Engineer: The target is a SAM-dependent methyltransferase from Bacillales, possibly just one domain of it: MTTSGQNILNRLIEQAKSPRGFLGSIMLGIMNRAHEGMNRWALELNPVQAGSVILDVGCGGGRAIQNLSRINPKGKICGIDYSHQAVTDSIRNNKEKVEQGIVEIRQASVSEVPYSKEYFDLITAFQTHYFWPDLEHDISELHRVLKPSGQLMIVSEQYKMNYHMKNYESQHDMLHLLERSGFRDVSVFEKEKRGWLCFLAIK

The starting nanobody is: QVQLQESGGGLVQPGGSLRLSCAASGSISRIYKMGWYRQAPGKQRELVAAIRSRGRTTYADSVKGRFTISRDNAKNTVYLQMNSLKPEDTAVYYCTALVKGSSEKYWGQGTQVTVSS

This is the structural model for those sequences.
């Protein structure tokens, strides 16, 4: 991506954060469709085991939770987000499954996950780790709530890592952090032409 | 580039057993995970079993307790021992390999398993 392309991309990012009018709505729609493709790509590389207990960190409006609950029969999906509004939206968008107890959504910081140790088979973070308050501590908290042999899957875009993650811009920085935090079988997968990354780590 | 060669498919009666093999060659040091998918006529392809390089395994619910995936690291070969076979297990079985850094899985050509009296 050229310097000129980076400036254009920065303007698009600003528009997506606070979209206004018709143009902002179009740009938000394009980005949402691209993110769905990326998340599907990652889940095809690392399919969900049916019956899993899953935590989605930074669940936003609950789109990923909808997808996870569809492909995880007989399982449970938990979501956390720091934003009260995101939690409210996510519950509304998953109302039937929340009422059935299949989906559970809580307002919480990743720094203090409101679940006991060794509770989850899989933790997903779809483009949310850029905004965690203390990446090293937060990764350790996720390690705590994973079962032995549980998996952490972090899906990200390289350009957003470049933009948001000062000391963890490279794939190697993330791999090293995950290893240092006690994870095993740590690896990254990349769709280079799209700039998509999928980090996998096993407790 | 990884190449995958499957063997061991065939016709078997209900209740019988088969052992599938998948030998990996080429750039095998970067293989993160190997596994088996199957596709029955008119159905979507589904994960059957997978094994990571450190030996941890995953199974579809429909095959747990009947199928066992294993790996011989010296031969870079994974096996799928299929016991107590049912007509519902009839499918083309595909070996797969997930390579570190790749954007998609490598796939073998598939081997037919038919469970029929």
């Amino acid at each position: 991506m050229t310097t000129s392309g980076q400036n254009i991309l920065n303007r698009l990012i600003e528009q997506a954060k606070s979209p206004r009018g018709f143009l902002g709505s179009i740009m938000l729609g394009i980005m949402n469709r691209a993110h769905e493709g990326m998340n599907r790509w990652a889940l095809e590389l690392n399919p969900v085991q049916a019956g899993s207990v899953i935590l989605d960190v930074g669940c936003g409006g609950g789109r990923a939770i909808q997808n996870l609950s569809r492909i995880n029969p007989k399982g449970k999906i938990c979501g956390i987000d720091y934003s009260h509004q995101a939690v409210t939206d996510s519950i509304r968008n998953n109302k039937e499954k929340v009422e059935q107890g299949i989906v559970e959504i809580r307002q919480a910081s990743v720094s203090e996950v409101p679940y006991s140790k060794e509770y989850f088979d899989l933790i997903t973070a779809f483009q949310t780790h850029y905004f965690w308050p203390d990446l090293e501590h937060d990764i350790s908290e996720l390690h705590r709530v994973l079962k032995p042999s549980g998996q952490l899957m972090i899906v990200s875009e390289q350009y957003k890592m470049n933009y948001h993650m000062k000391n963890y811009e490279s794939q190697h920085d993330m791999l090293h952090l995950l290893e240092r935090s006690g994870f095993r079988d740590v690896s990254v997968f990349e769709k280079e032409k799209r700039g998509w990354l999928c980090f996998l780590a096993i407790k | 580039q990884v190449q995958l060669q499957e063997s061991g498919g065939g016709l078997v009666q209900p209740g019988g057993s088969l052992r599938l093999s998948c030998a990996a060659s080429g750039s095998i040091s970067r293989i993160y995970k190997m596994g088996w998918y199957r596709q029955a006529p008119g159905k979507q392809r589904e994960l059957v079993a997978a094994i990571r390089s450190r030996g941890r395994t995953t199974y579809a619910d429909s095959v747990k307790g009947r199928f066992t995936i294993s790996r011989d690291n010296a031969k870079n070969t994974v096996y799928l021992q299929m016991n107590s076979l049912k007509p519902e297990d009839t499918a083309v079985y595909y070996c797969t390999a997930l390579v570190k850094g790749s954007s998609e899985k490598y796939w073998g050509q598939g081997t037919q398993v038919t469970v029929s009296s």

Where does it sit?

Analyst: It spans the target's helical residues W41, E44 and L45, the adjoining loop through Q49, and a sheet surface including F189, L200 and I202, with R184 and D185 at its edge. Numbering runs sequentially along each chain, with no antibody scheme. The structures are computed, and every effect on binding reflects a calculated interface score rather than an experiment.

Engineer: What does Y32F/K100F/S103Y do to the nanobody?

Analyst: That variant is far inferior by the score and cannot be placed reliably. In CDR1, Y32 originally hydrogen-bonds to the target's D185 backbone, which phenylalanine's side chain cannot do. In CDR3, rings replace the lightly engaged K100 and the small S103 beside target W41 and K191. Crowding is possible, but no mutation can be singled out.

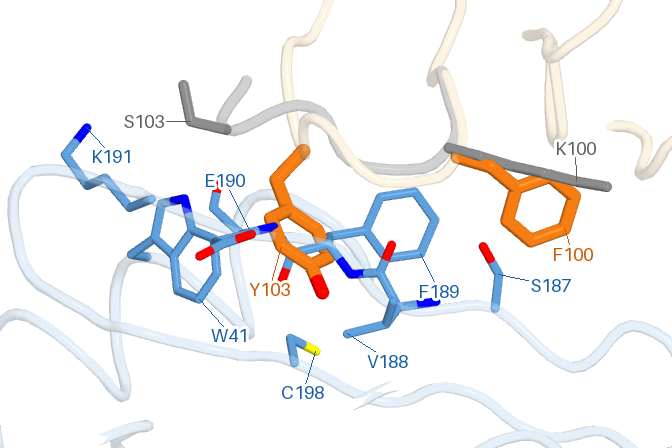
S103Y and K100F laid onto the earlier pose near target W41, F189 and K191, with old side chains gray, new ones orange and target residues blue. In every panel, a dashed line is a polar contact in that particular model; the discussion ignores those that don't recur across predictions.

Engineer: And K33M/G101R/S102T?

Analyst: By the score it is superior, and it becomes the baseline. Position 33 trades a hydrogen bond to target N46 for contact with L45 and P47, nonpolar partners that suit methionine. The pose shifts, binder R52 takes over N46, and positions 101 and 102 lose their backbone bonds to target V188 and E190. The credit belongs to the set.

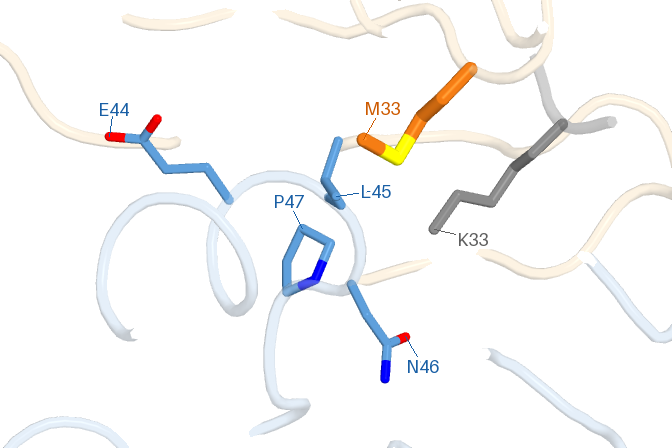
K33M beside target L45, N46 and P47.

Engineer: How about R52D/R56V/S103F?

Analyst: It scores as far inferior, with no dependable pose. In the baseline, CDR2's R52 hydrogen-bonds to target N46 and Q151, R56 to the S149 backbone, and CDR3's S103 to the E190 backbone. All those side chains change, and aspartate near target D185 may add repulsion.

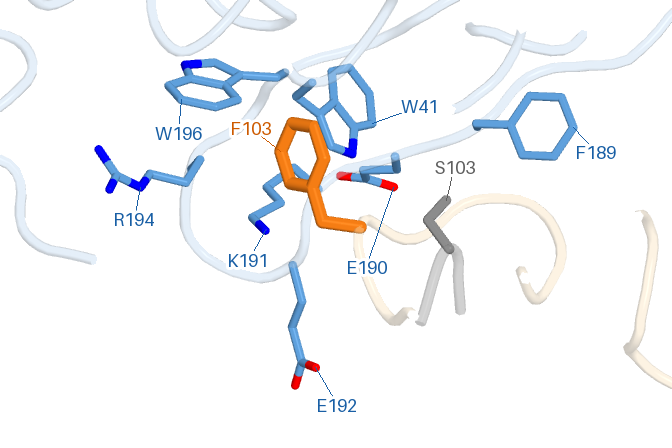
S103F laid onto the earlier pose near target W41, E190 and K191.

Engineer: What about R54V alone, in CDR2?

Analyst: The score rates it superior, so it carries forward. Valine gives up the salt bridge to target D185 but still rests against that residue, and binder Y32 regains contact with D185 and S187. In the starting design R54 also lies near target R184, so removing a like charge may offset the lost bridge.

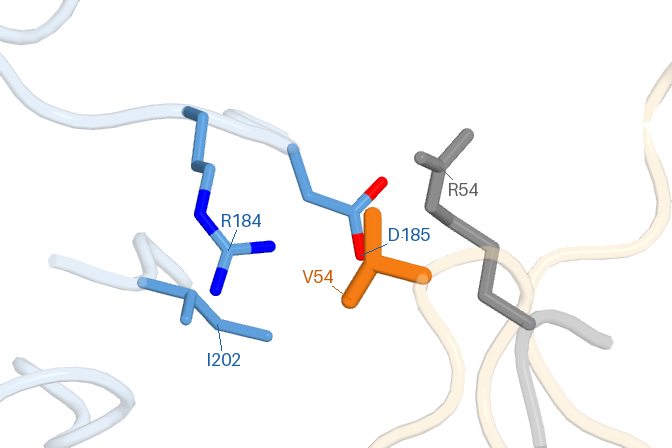
R54V near target R184, D185 and I202.

Engineer: Next is Y32L/V54Y/T58I.

Analyst: This variant is far inferior by the score, and its placement is uncertain. Leucine removes a ring that covers target D185, S187, F189 and L200, along with its hydrogen bond to Q151. Tyrosine adds bulk beside D185, and isoleucine removes a hydroxyl by target P47 and Q49. Any of these could contribute.

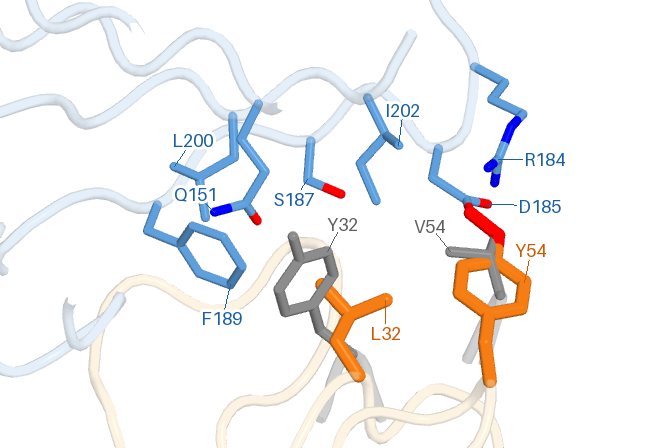
Y32L and V54Y near target Q151, D185, F189 and L200.

Engineer: How does R56L/S103G fare?

Analyst: It comes out superior by the score and is the new baseline. L56 stays against target Q151 but loses arginine's bond to the S149 backbone. G103 only grazes target L45 and F189, without serine's bond to E190. These losses don't explain the gain, though shedding charge or freeing the loop might.

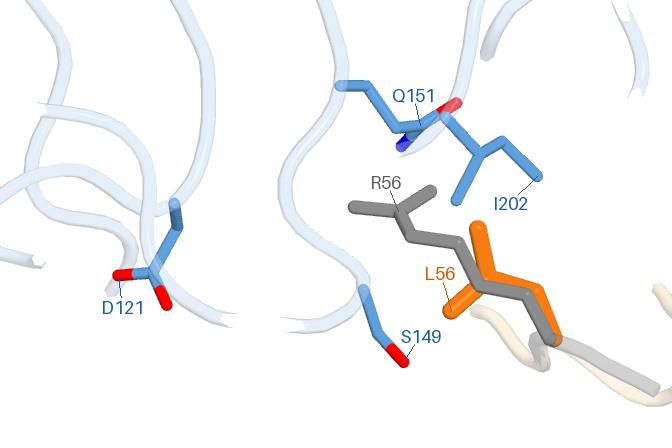
R56L near target S149, Q151 and I202.

Engineer: And T58L?

Analyst: The score is essentially level, so T58 stays. Leucine lies against target P47 and Q49 just as threonine does, while binder M33 loses contact with P47. The larger side chain finds no new partner.

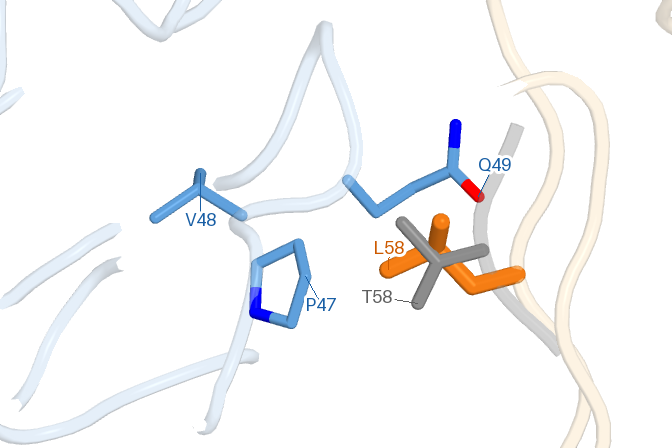
T58L beside target P47, V48 and Q49.

Engineer: What happens with M33Y/R52M/L56H?

Analyst: The score marks it far inferior. Y33 keeps contact with target P47, but H56 only brushes S149 and Q151. M52 still meets target I202, yet cannot make arginine's hydrogen bonds to N46 and Q151 or its salt bridge with D185. That polar loss is a plausible cause, though it isn't isolated.

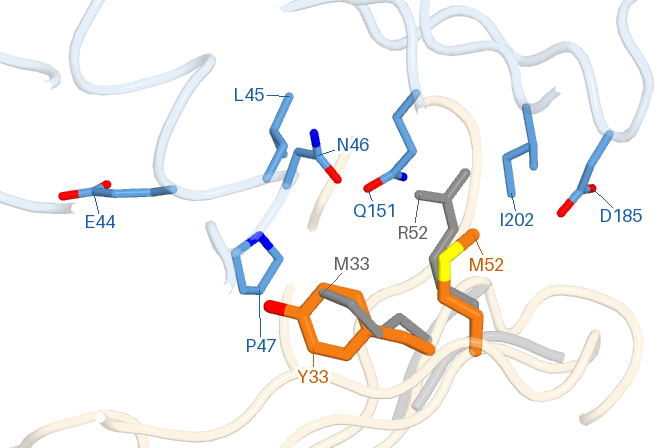
R52M and M33Y near target N46, P47, Q151 and D185.

Engineer: And T57V/V99L?

Analyst: It roughly ties on the score, and the baseline stands. Before and after, position 57 merely skims target Q49, and position 99 skims F189. Such peripheral positions probably have little influence.

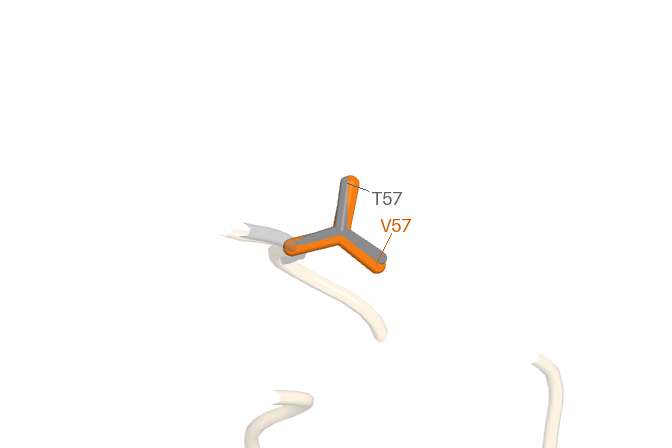
T57V, with no target residue close enough to be drawn.

Engineer: What does R52K/T102N give?

Analyst: A variant superior by the score, which takes over as the baseline. Lysine keeps the hydrogen bonds to target N46 and Q151 while giving up the D185 salt bridge and I202 contact. Binder L56 moves from Q151 to I202, and Y32 regains D185 and S187. N102, like threonine, hardly meets target F189 and E190. The slimmer lysine may let its neighbours settle, but the mutations aren't separated.

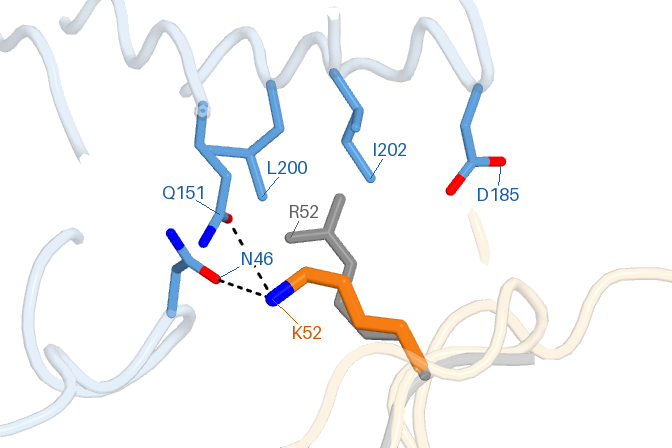
R52K near target N46, Q151, D185 and I202.

Engineer: What about L98V, in CDR3?

Analyst: That is inferior by the score. Leucine bridges target L45 and F189, linking helix and sheet, whereas the shorter valine scarcely reaches either. Binder Y32 also loses D185 and S187, and R101 loses a backbone bond to target V188. Reach appears to matter here.

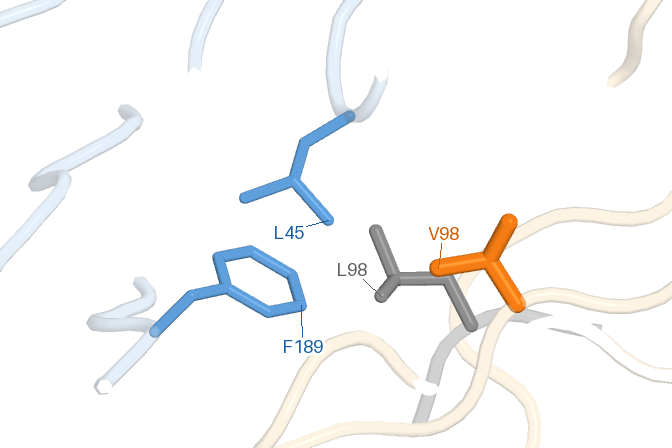
L98V by target L45 and F189.

Engineer: And V54L/T57A/L98F?

Analyst: Far inferior, by the score. F98 meets target W41 and L45 but leaves F189, L54 has no lasting target contact, and A57 stays peripheral. Binder Y32 comes away from target D185, S187 and L200. New contacts elsewhere don't compensate, and the larger side chains may disturb the fit.

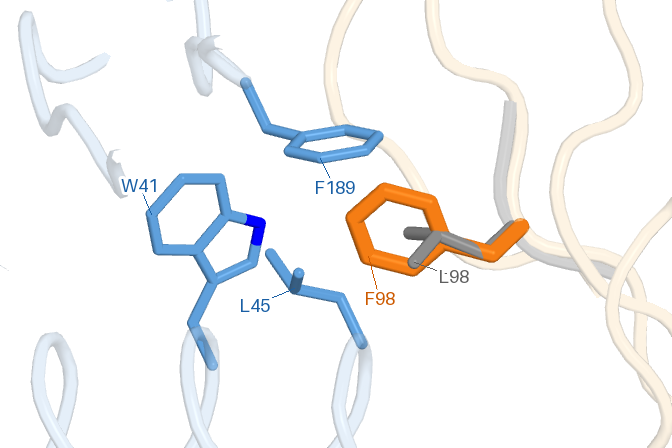
L98F near target W41, L45 and F189, with the old binder laid onto the new pose.

Engineer: How does Y32D/Y59V compare?

Analyst: The score puts it far inferior to the baseline. D32 keeps only F189 of tyrosine's target partners and brings a negative charge near D185. Binder K52 loses its bonds to target N46 and Q151. V59 preserves the backbone bond to target Q49, so position 32 is the likelier cause.

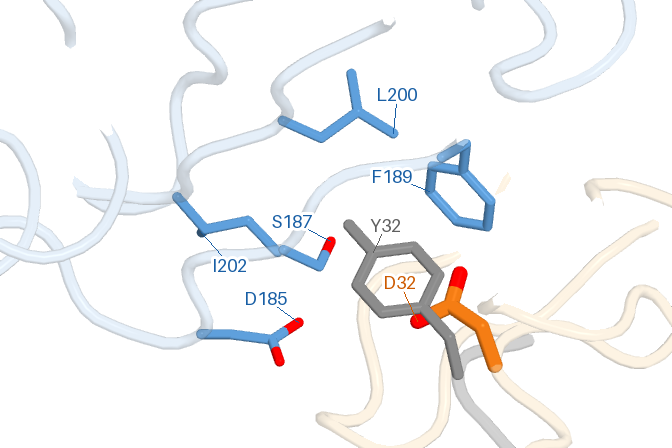
Y32D near target D185, S187, F189 and L200.

Engineer: Then K52S/Y59D?

Analyst: It is far inferior on the score, and no trustworthy pose emerges. Serine is probably too short to reach target N46 and Q151 as lysine does. Position 59 bonds to target Q49 through its backbone, but swapping its ring for a charge could still matter.

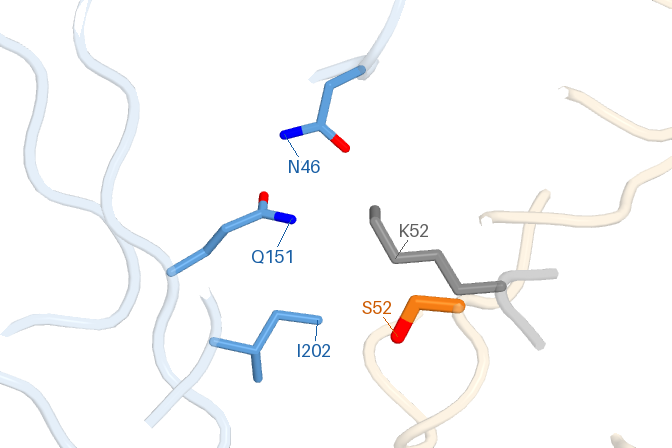
K52S near target N46, Q151 and I202.

Engineer: What of L98R/N102D/G103N?

Analyst: By the score, this variant is far inferior. R98 retains target L45 but loses F189, putting a charge at a nonpolar patch, and D102 drifts from the target. In this baseline G103 makes backbone hydrogen bonds to target W41 and E190, and N103 loses them. The loop may need glycine's flexibility, although the effects are entangled.

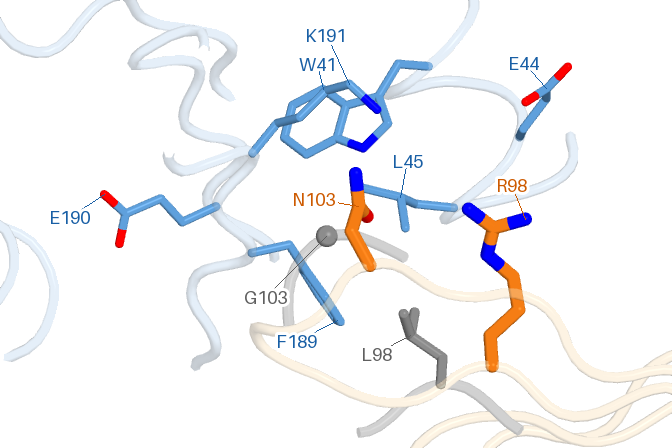
G103N and L98R near target W41, L45, F189 and E190.

Engineer: And Y32N?

Analyst: It ranks as far inferior by the score. Asparagine touches only target F189, leaving D185, S187 and L200, while binder K52 loses its bond to Q151 and G103 its backbone bonds. This lone, uncharged substitution suggests that the broad ring supports the surrounding interface.

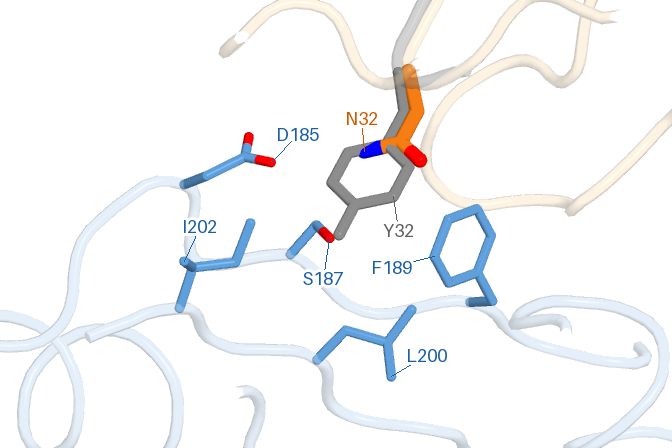
Y32N near target D185, S187, F189 and L200.

Engineer: Which design is best overall?

Analyst: The baseline carrying K33M/R52K/R54V/R56L/G101R/S102N/S103G. It is far superior to the start by the score, with a confidently predicted interface: QVQLQESGGGLVQPGGSLRLSCAASGSISRIYMMGWYRQAPGKQRELVAAIKSVGLTTYADSVKGRFTISRDNAKNTVYLQMNSLKPEDTAVYYCTALVKRNGEKYWGQGTQVTVSS

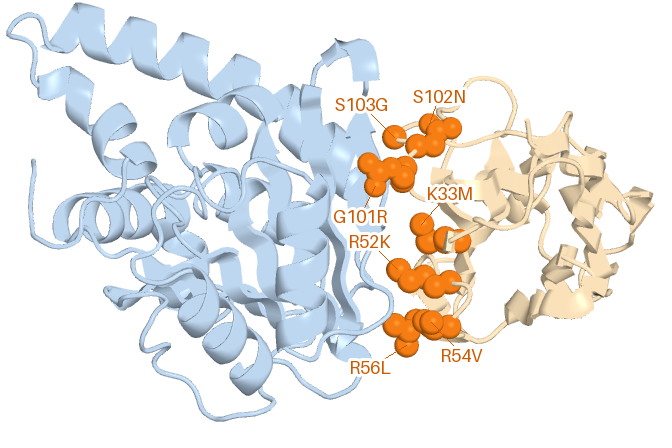
The final complex, with the target pale blue, the binder pale orange and side chains that differ from the start as orange spheres.

Engineer: So what does this target want from a binder?

Analyst: The predictions favor tyrosine at binder position 32, covering target D185, S187, F189 and L200, and leucine at 98, spanning L45 and F189. Position 52 suits a long hydrogen-bond donor such as lysine, reaching target N46 and Q151. Around these, they favor nonpolar side chains: M33 on target P47, a compact V54 on D185 and L56 on I202.

In the final model, binder R101 and G103 form backbone bonds along the target's V188 to E190 strand, with R101 also bonding to Q171 and G103 to W41. Binder E104 pairs with target K191, and K105 bonds to the E44 backbone.

The predictions disfavor shrinking 32 or 98 and, on evidence from combined mutations, removing the long donor at 52, putting acids near target D185 or adding bulk at 103. Salt bridges to D185 appear dispensable, and the changes at 57, 58 and 99 bring no predicted gain.